# Mutating an antibody Fv against a BamE domain protein

The target is an outer membrane protein assembly factor BamE domain-containing protein from Gammaproteobacteria.

Target sequence: MNIYPKVGIDNIQLGMNRRQVTDILGEPLEINTEKGDVEWVYTQNLELSFQREDLYLLGVITIGCKSARLYSKRIIGCNEGELTNIFPFLSLEDDFEEFGKDYVSQEKELSVWVTDGNVTNVSIFPEYDSTGEIPIWPKLSTVQI

Starting Fv, with each chain numbered sequentially: VH: QVQLVQSGGGLVKPGGSLRLSCAASGFTFSKRWMSWIRQAPGKGLEWVSDINSDGSDIEYADFVKGRLTISRDNVKNSMYLHMNSLRVEDTAVYYCARGSGALTVWGQGTLVTVSA VL: EIVMTQSPGTLSLSPGETATLSCRASQMVDELFVAWYQQRRGQAPRLLIYGNSRRLTDTPDRFRGSGSGTDFILTISRLEPEDFAVYYCQYADDYPITFGQGTKLEIK

Every structure and outcome here comes from computation, not from an assay.

## Trial 1: heavy S56D + heavy T104S + light D30E

Problem: Relative to the starting design, the first incumbent, is this variant predicted to bind more tightly or more loosely?

Solution: Far more loosely. In the incumbent, heavy S56 (CDR-H2) hydrogen-bonds to target R74, heavy T104 (CDR-H3) grazes target N85, and light D30 (CDR-L1) forms a salt bridge with target K108 near the like-charged E107. The variant cannot be placed reliably on the target. An aspartate beside an arginine looks attractive and the other mutations look mild, so these contacts neither explain the loss nor identify a culprit.

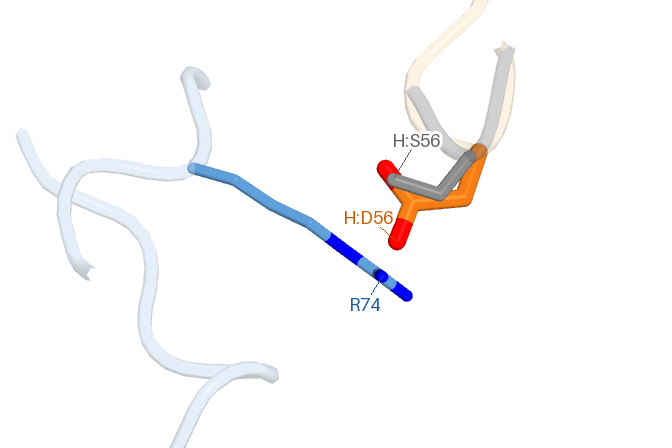
Heavy S56D near target R74, overlaid on the incumbent's pose, with the old side chain gray, the new one orange and the target's residues blue. Throughout, dashed lines are the polar contacts of just the one model drawn; the text follows the consensus of the predictions, so the two can differ.

## Trial 2: light Y95W

Problem: Does light Y95W leave predicted binding unchanged?

Solution: No, it falls sharply. Light Y95 (CDR-L3) lies against target loop residues S72 and K73, while the tryptophan variant has no dependable binding mode. Both residues are aromatic, but the larger indole may not fit the space that tyrosine occupies.

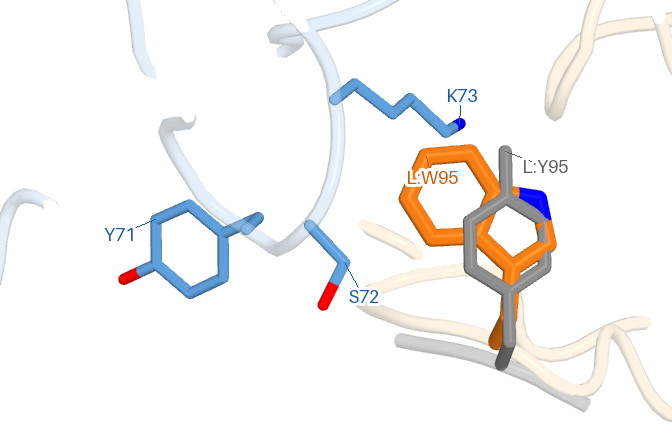
Light Y95W near target Y71, S72 and K73, overlaid on the incumbent's pose.

## Trial 3: heavy W33G

Problem: Does heavy W33G make the Fv a weaker predicted binder?

Solution: Yes, much weaker. Heavy W33 (CDR-H1) packs against target K73 and I86, and its backbone hydrogen-bonds to target E82. With glycine, no convincing complex emerges. Glycine could still offer that backbone bond, so the likely cost is the missing ring, perhaps along with a floppier loop.

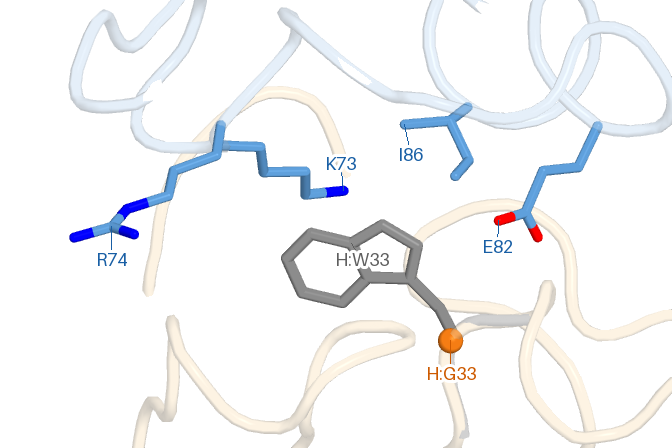
Heavy W33G near target K73, R74, E82 and I86, overlaid on the incumbent's pose.

## Trial 4: heavy R32S

Problem: What is the call on heavy R32S: keep, cut or indifferent?

Solution: Cut; predicted binding worsens greatly. Heavy R32 (CDR-H1) rests against E82 on the target's helix, and the serine variant's placement is uncertain. The original contact is packing rather than a salt bridge, which suggests that lost bulk matters more than lost charge.

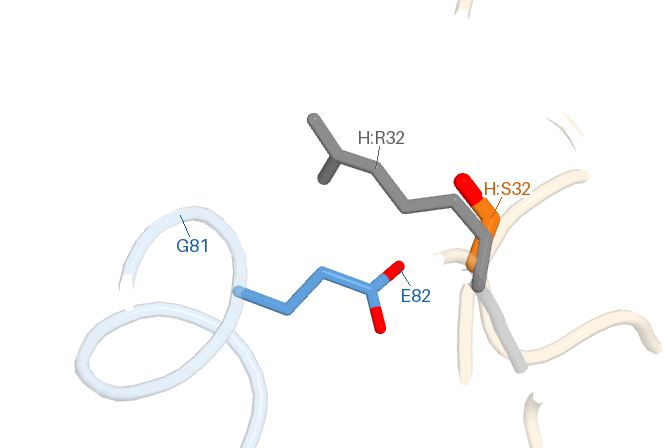
Heavy R32S near target G81 and E82.

## Trial 5: heavy R32M + heavy S100N + light G51A

Problem: If the incumbent acquires these mutations, which way is binding expected to move?

Solution: Steeply downward, most likely. Beforehand, heavy R32 packs against target E82, heavy S100 (CDR-H3) hydrogen-bonds to target K73, and light G51 (CDR-L2) brushes target P88. Afterward, there is no trustworthy pose to inspect. Methionine is slimmer than arginine at its tip, while asparagine and alanine add volume beside the target. Any of these could be responsible.

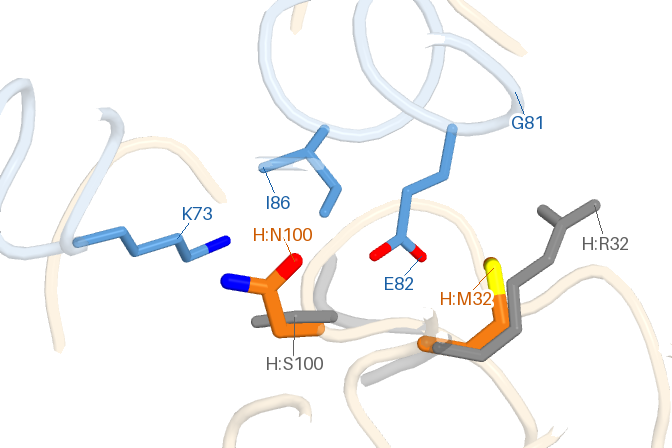
Heavy S100N and heavy R32M near target K73, G81, E82 and I86, overlaid on the incumbent's pose.

## Trial 6: heavy G101T

Problem: Is the heavy G101T variant modelled as a tighter or a looser binder than the incumbent?

Solution: Tighter, and it becomes the incumbent. Heavy G101 (CDR-H3) only skims target K73, whereas threonine hydrogen-bonds to the backbone of target I86 and packs against I86 and P88. Its hydroxyl and methyl groups seem well matched to exposed backbone within a nonpolar patch. The gain comes even though heavy S100 loses its hydrogen bond to target K73 and light L32 stops packing against target P88.

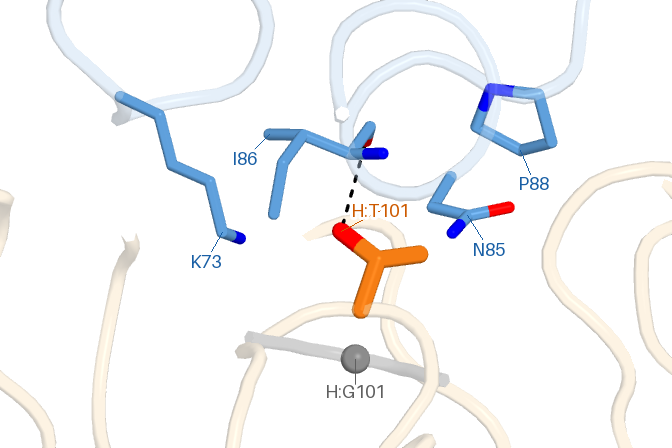
Heavy G101T near target K73, N85, I86 and P88.

## Trial 7: light D93S + light Y95H

Problem: Does predicted binding stay the same with this CDR-L3 pair?

Solution: No, it goes down. Light D93 grazes target Y71, and serine adds only glancing contact with S72 and K73. Histidine gives up light Y95's packing against those two residues and merely brushes S72. Light D94 also loses its hydrogen bond to target S72, although light L32 regains target P88. A looser hold on this loop is a plausible cause, but neither mutation is tested alone.

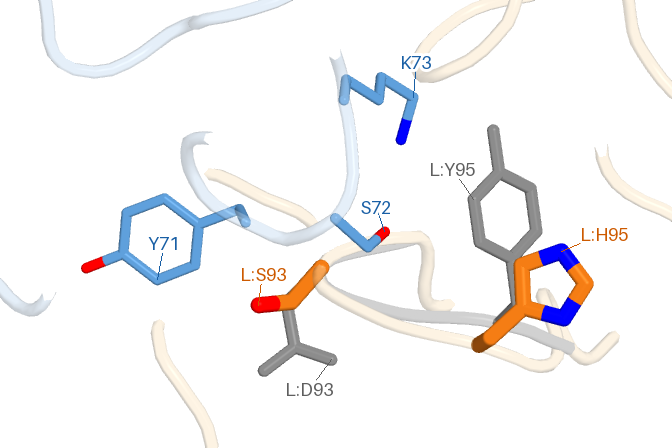
Light Y95H and light D93S near target Y71, S72 and K73.

## Trial 8: heavy S100G + light L32G + light D93G

Problem: Are these glycines expected to weaken binding?

Solution: Yes, severely. Light L32 (CDR-L1) packs against target F89, but glycine just skims P88. Light position 93 stays in faint contact with target Y71. Heavy position 100 trades slight contact with target K73 and I86 for a backbone hydrogen bond to K73, and light Y95 also gains a hydrogen bond to that lysine. Lost hydrophobic packing and added loop flexibility may together outweigh the new bonds.

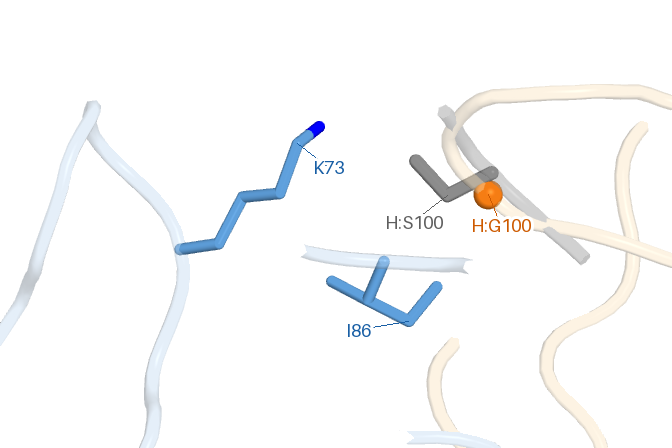
Heavy S100G near target K73 and I86.

## Trial 9: heavy S100Y

Problem: Should heavy S100Y be kept, cut or treated with indifference?

Solution: Cut; computed binding is far worse. Heavy S100 sits just within reach of target K73 and I86, and the tyrosine variant finds no reliable pose. Sparse contact need not mean spare room: the ring probably crowds this part of the interface.

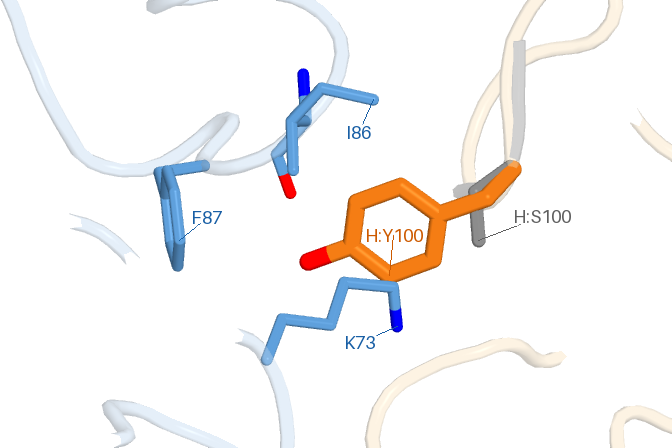
Heavy S100Y near target K73, I86 and F87, overlaid on the incumbent's pose.

## Trial 10: heavy K31D + heavy A102I + light D93E

Problem: Suppose the incumbent takes on these mutations. In which direction would predicted binding move?

Solution: Upward, most likely, and all are carried forward. Heavy position 31 (CDR-H1) packs against target N79 both before and after its charge reversal. Heavy I102 (CDR-H3) packs against target N85, which alanine only grazes, and the longer light E93 likewise firms up contact with target Y71. Light L32 returns to target P88. Extra reach seems to fill gaps, though the credit cannot be divided among the mutations.

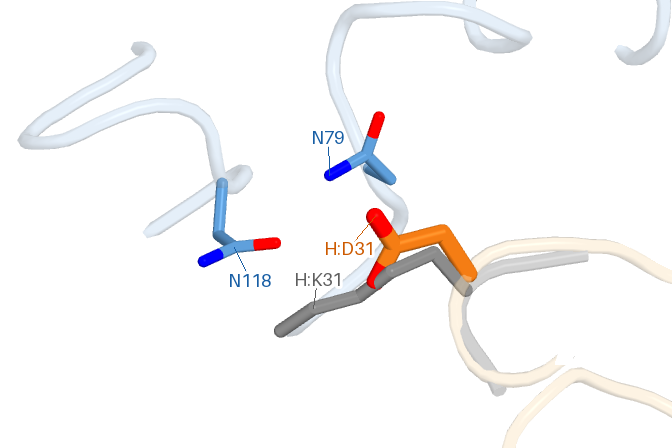
Heavy K31D near target N79 and N118.

## Trial 11: heavy S56A + light F33Y + light Y95I

Problem: Compared with the incumbent, is this variant a tighter or a looser predicted binder?

Solution: Much looser. In the incumbent, heavy S56 touches and hydrogen-bonds to target R74, light F33 (CDR-L1) nestles against target Y71, P88 and F89, and light Y95 covers target S72 and K73. The variant yields no credible complex. It removes a bonding hydroxyl, adds another at a largely nonpolar patch, and swaps a flat ring for a branched chain. Each could contribute.

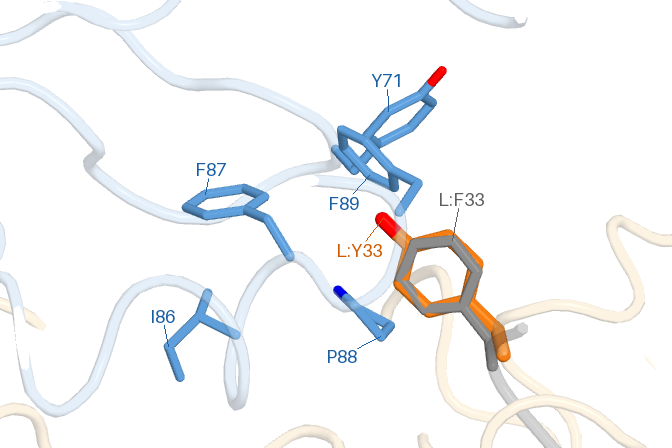
Light F33Y near target Y71, I86, F87, P88 and F89.

## Trial 12: heavy R32F + light L32Y

Problem: Does this pair leave modelled binding unchanged?

Solution: No, it goes up, making this the incumbent. Light Y32 keeps leucine's packing against target P88 and F89, extends it to E107 and K108, and hydrogen-bonds to E107. Tyrosine appears to suit a spot where nonpolar surface meets charged residues. Heavy F32 packs against target E82 as arginine does, suggesting that a large side chain can serve here without positive charge. The gain belongs to the pair.

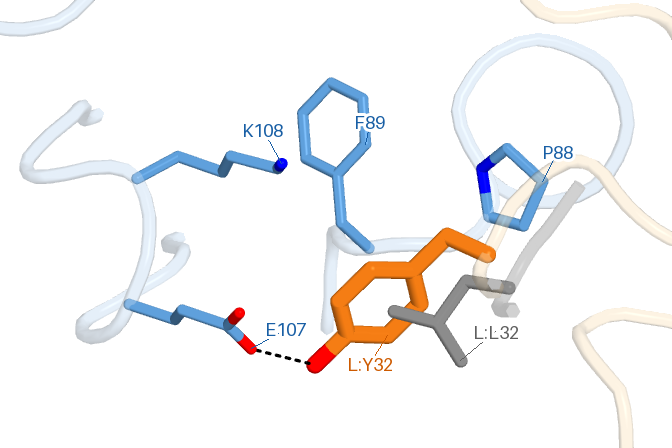
Light L32Y near target P88, F89, E107 and K108.

## Trial 13: heavy D31Y + heavy D54E + light E93V

Problem: Do these mutations make the Fv a weaker predicted binder?

Solution: Yes, weaker. Heavy Y31 still packs against target N79, and light V93 against target Y71. Heavy position 54 (CDR-H2) makes no consistent target contact with either acid. Light D94 loses its hydrogen bond to target S72, as in trial 7, which hints that the bond matters. Otherwise the contacts explain little.

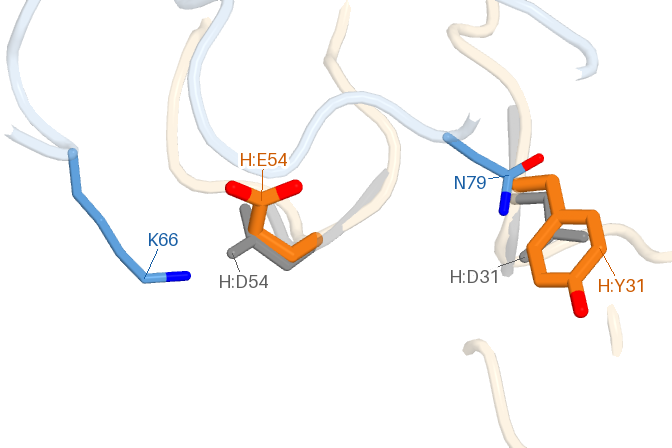
Heavy D31Y and heavy D54E near target K66 and N79.

## Trial 14: heavy D54T + heavy S100E + light Y32F

Problem: Keep, cut or indifferent: what does this combination earn?

Solution: Cut; predicted binding drops a long way. Heavy T54, like the aspartate, has no lasting target contact. Heavy E100 replaces serine's faint contacts with packing and a salt bridge to target K73, plus a backbone hydrogen bond to target N85. New backbone bonds also link heavy I102 to N85, and light A92 and E93 to K73.

However, light F32 retains target F89, E107 and K108 but loses P88 and the hydrogen bond to E107. Heavy F32 stops packing against target E82, heavy W33 stops packing against K73, and heavy D57 loses its salt bridge to R69. The interface appears to shift, trading established contacts for less useful ones, though no single mutation can be blamed.

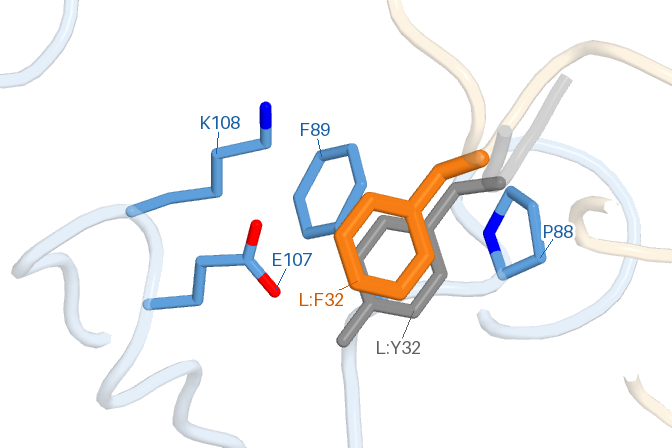
Light Y32F near target P88, F89, E107 and K108.

## The final design

The best design comes from trial 12 and carries heavy K31D + R32F + G101T + A102I and light L32Y + D93E. It is predicted to bind far better than the start, with a confidently modelled interface.

Final sequence: VH: QVQLVQSGGGLVKPGGSLRLSCAASGFTFSDFWMSWIRQAPGKGLEWVSDINSDGSDIEYADFVKGRLTISRDNVKNSMYLHMNSLRVEDTAVYYCARGSTILTVWGQGTLVTVSA VL: EIVMTQSPGTLSLSPGETATLSCRASQMVDEYFVAWYQQRRGQAPRLLIYGNSRRLTDTPDRFRGSGSGTDFILTISRLEPEDFAVYYCQYAEDYPITFGQGTKLEIK

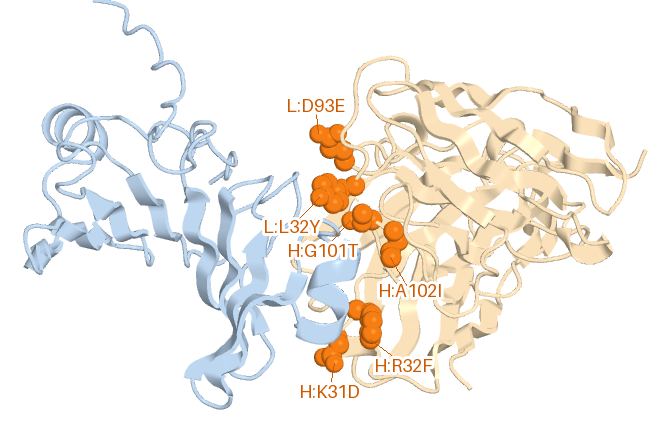
The whole final complex, with the target pale blue, the binder pale orange and the side chains that differ from the start as orange spheres.

## What this target wants

Along the target's E82, N85 and I86 helix, the predictions favor substantial packing: tryptophan at heavy 33 and a large residue such as phenylalanine at heavy 32. Threonine at heavy 101, which bonds to the I86 backbone, is the only gain traced to a single mutation. Heavy I102 against N85 belongs to a favorable combination.

Around target P88 and F89, the favored design uses aromatic rings: light F33, which also meets Y71, and light Y32, which also bonds to E107. Light E93 and Y95 pack along the target's Y71 to K73 loop.

Polar partners complete the modelled interface: heavy S56 and D57 for target R74 and R69, light D30 for target K108, light D94 for target S72, and light R54 for the target P88 backbone.

The predictions argue against cutting heavy 32 or 33 down to a small residue, or replacing light Y95 or heavy S100. Every variant at those last two positions fares worse, although only light Y95W and heavy S100Y are tested alone. They also argue against gaining hydrogen bonds or salt bridges at the expense of existing packing.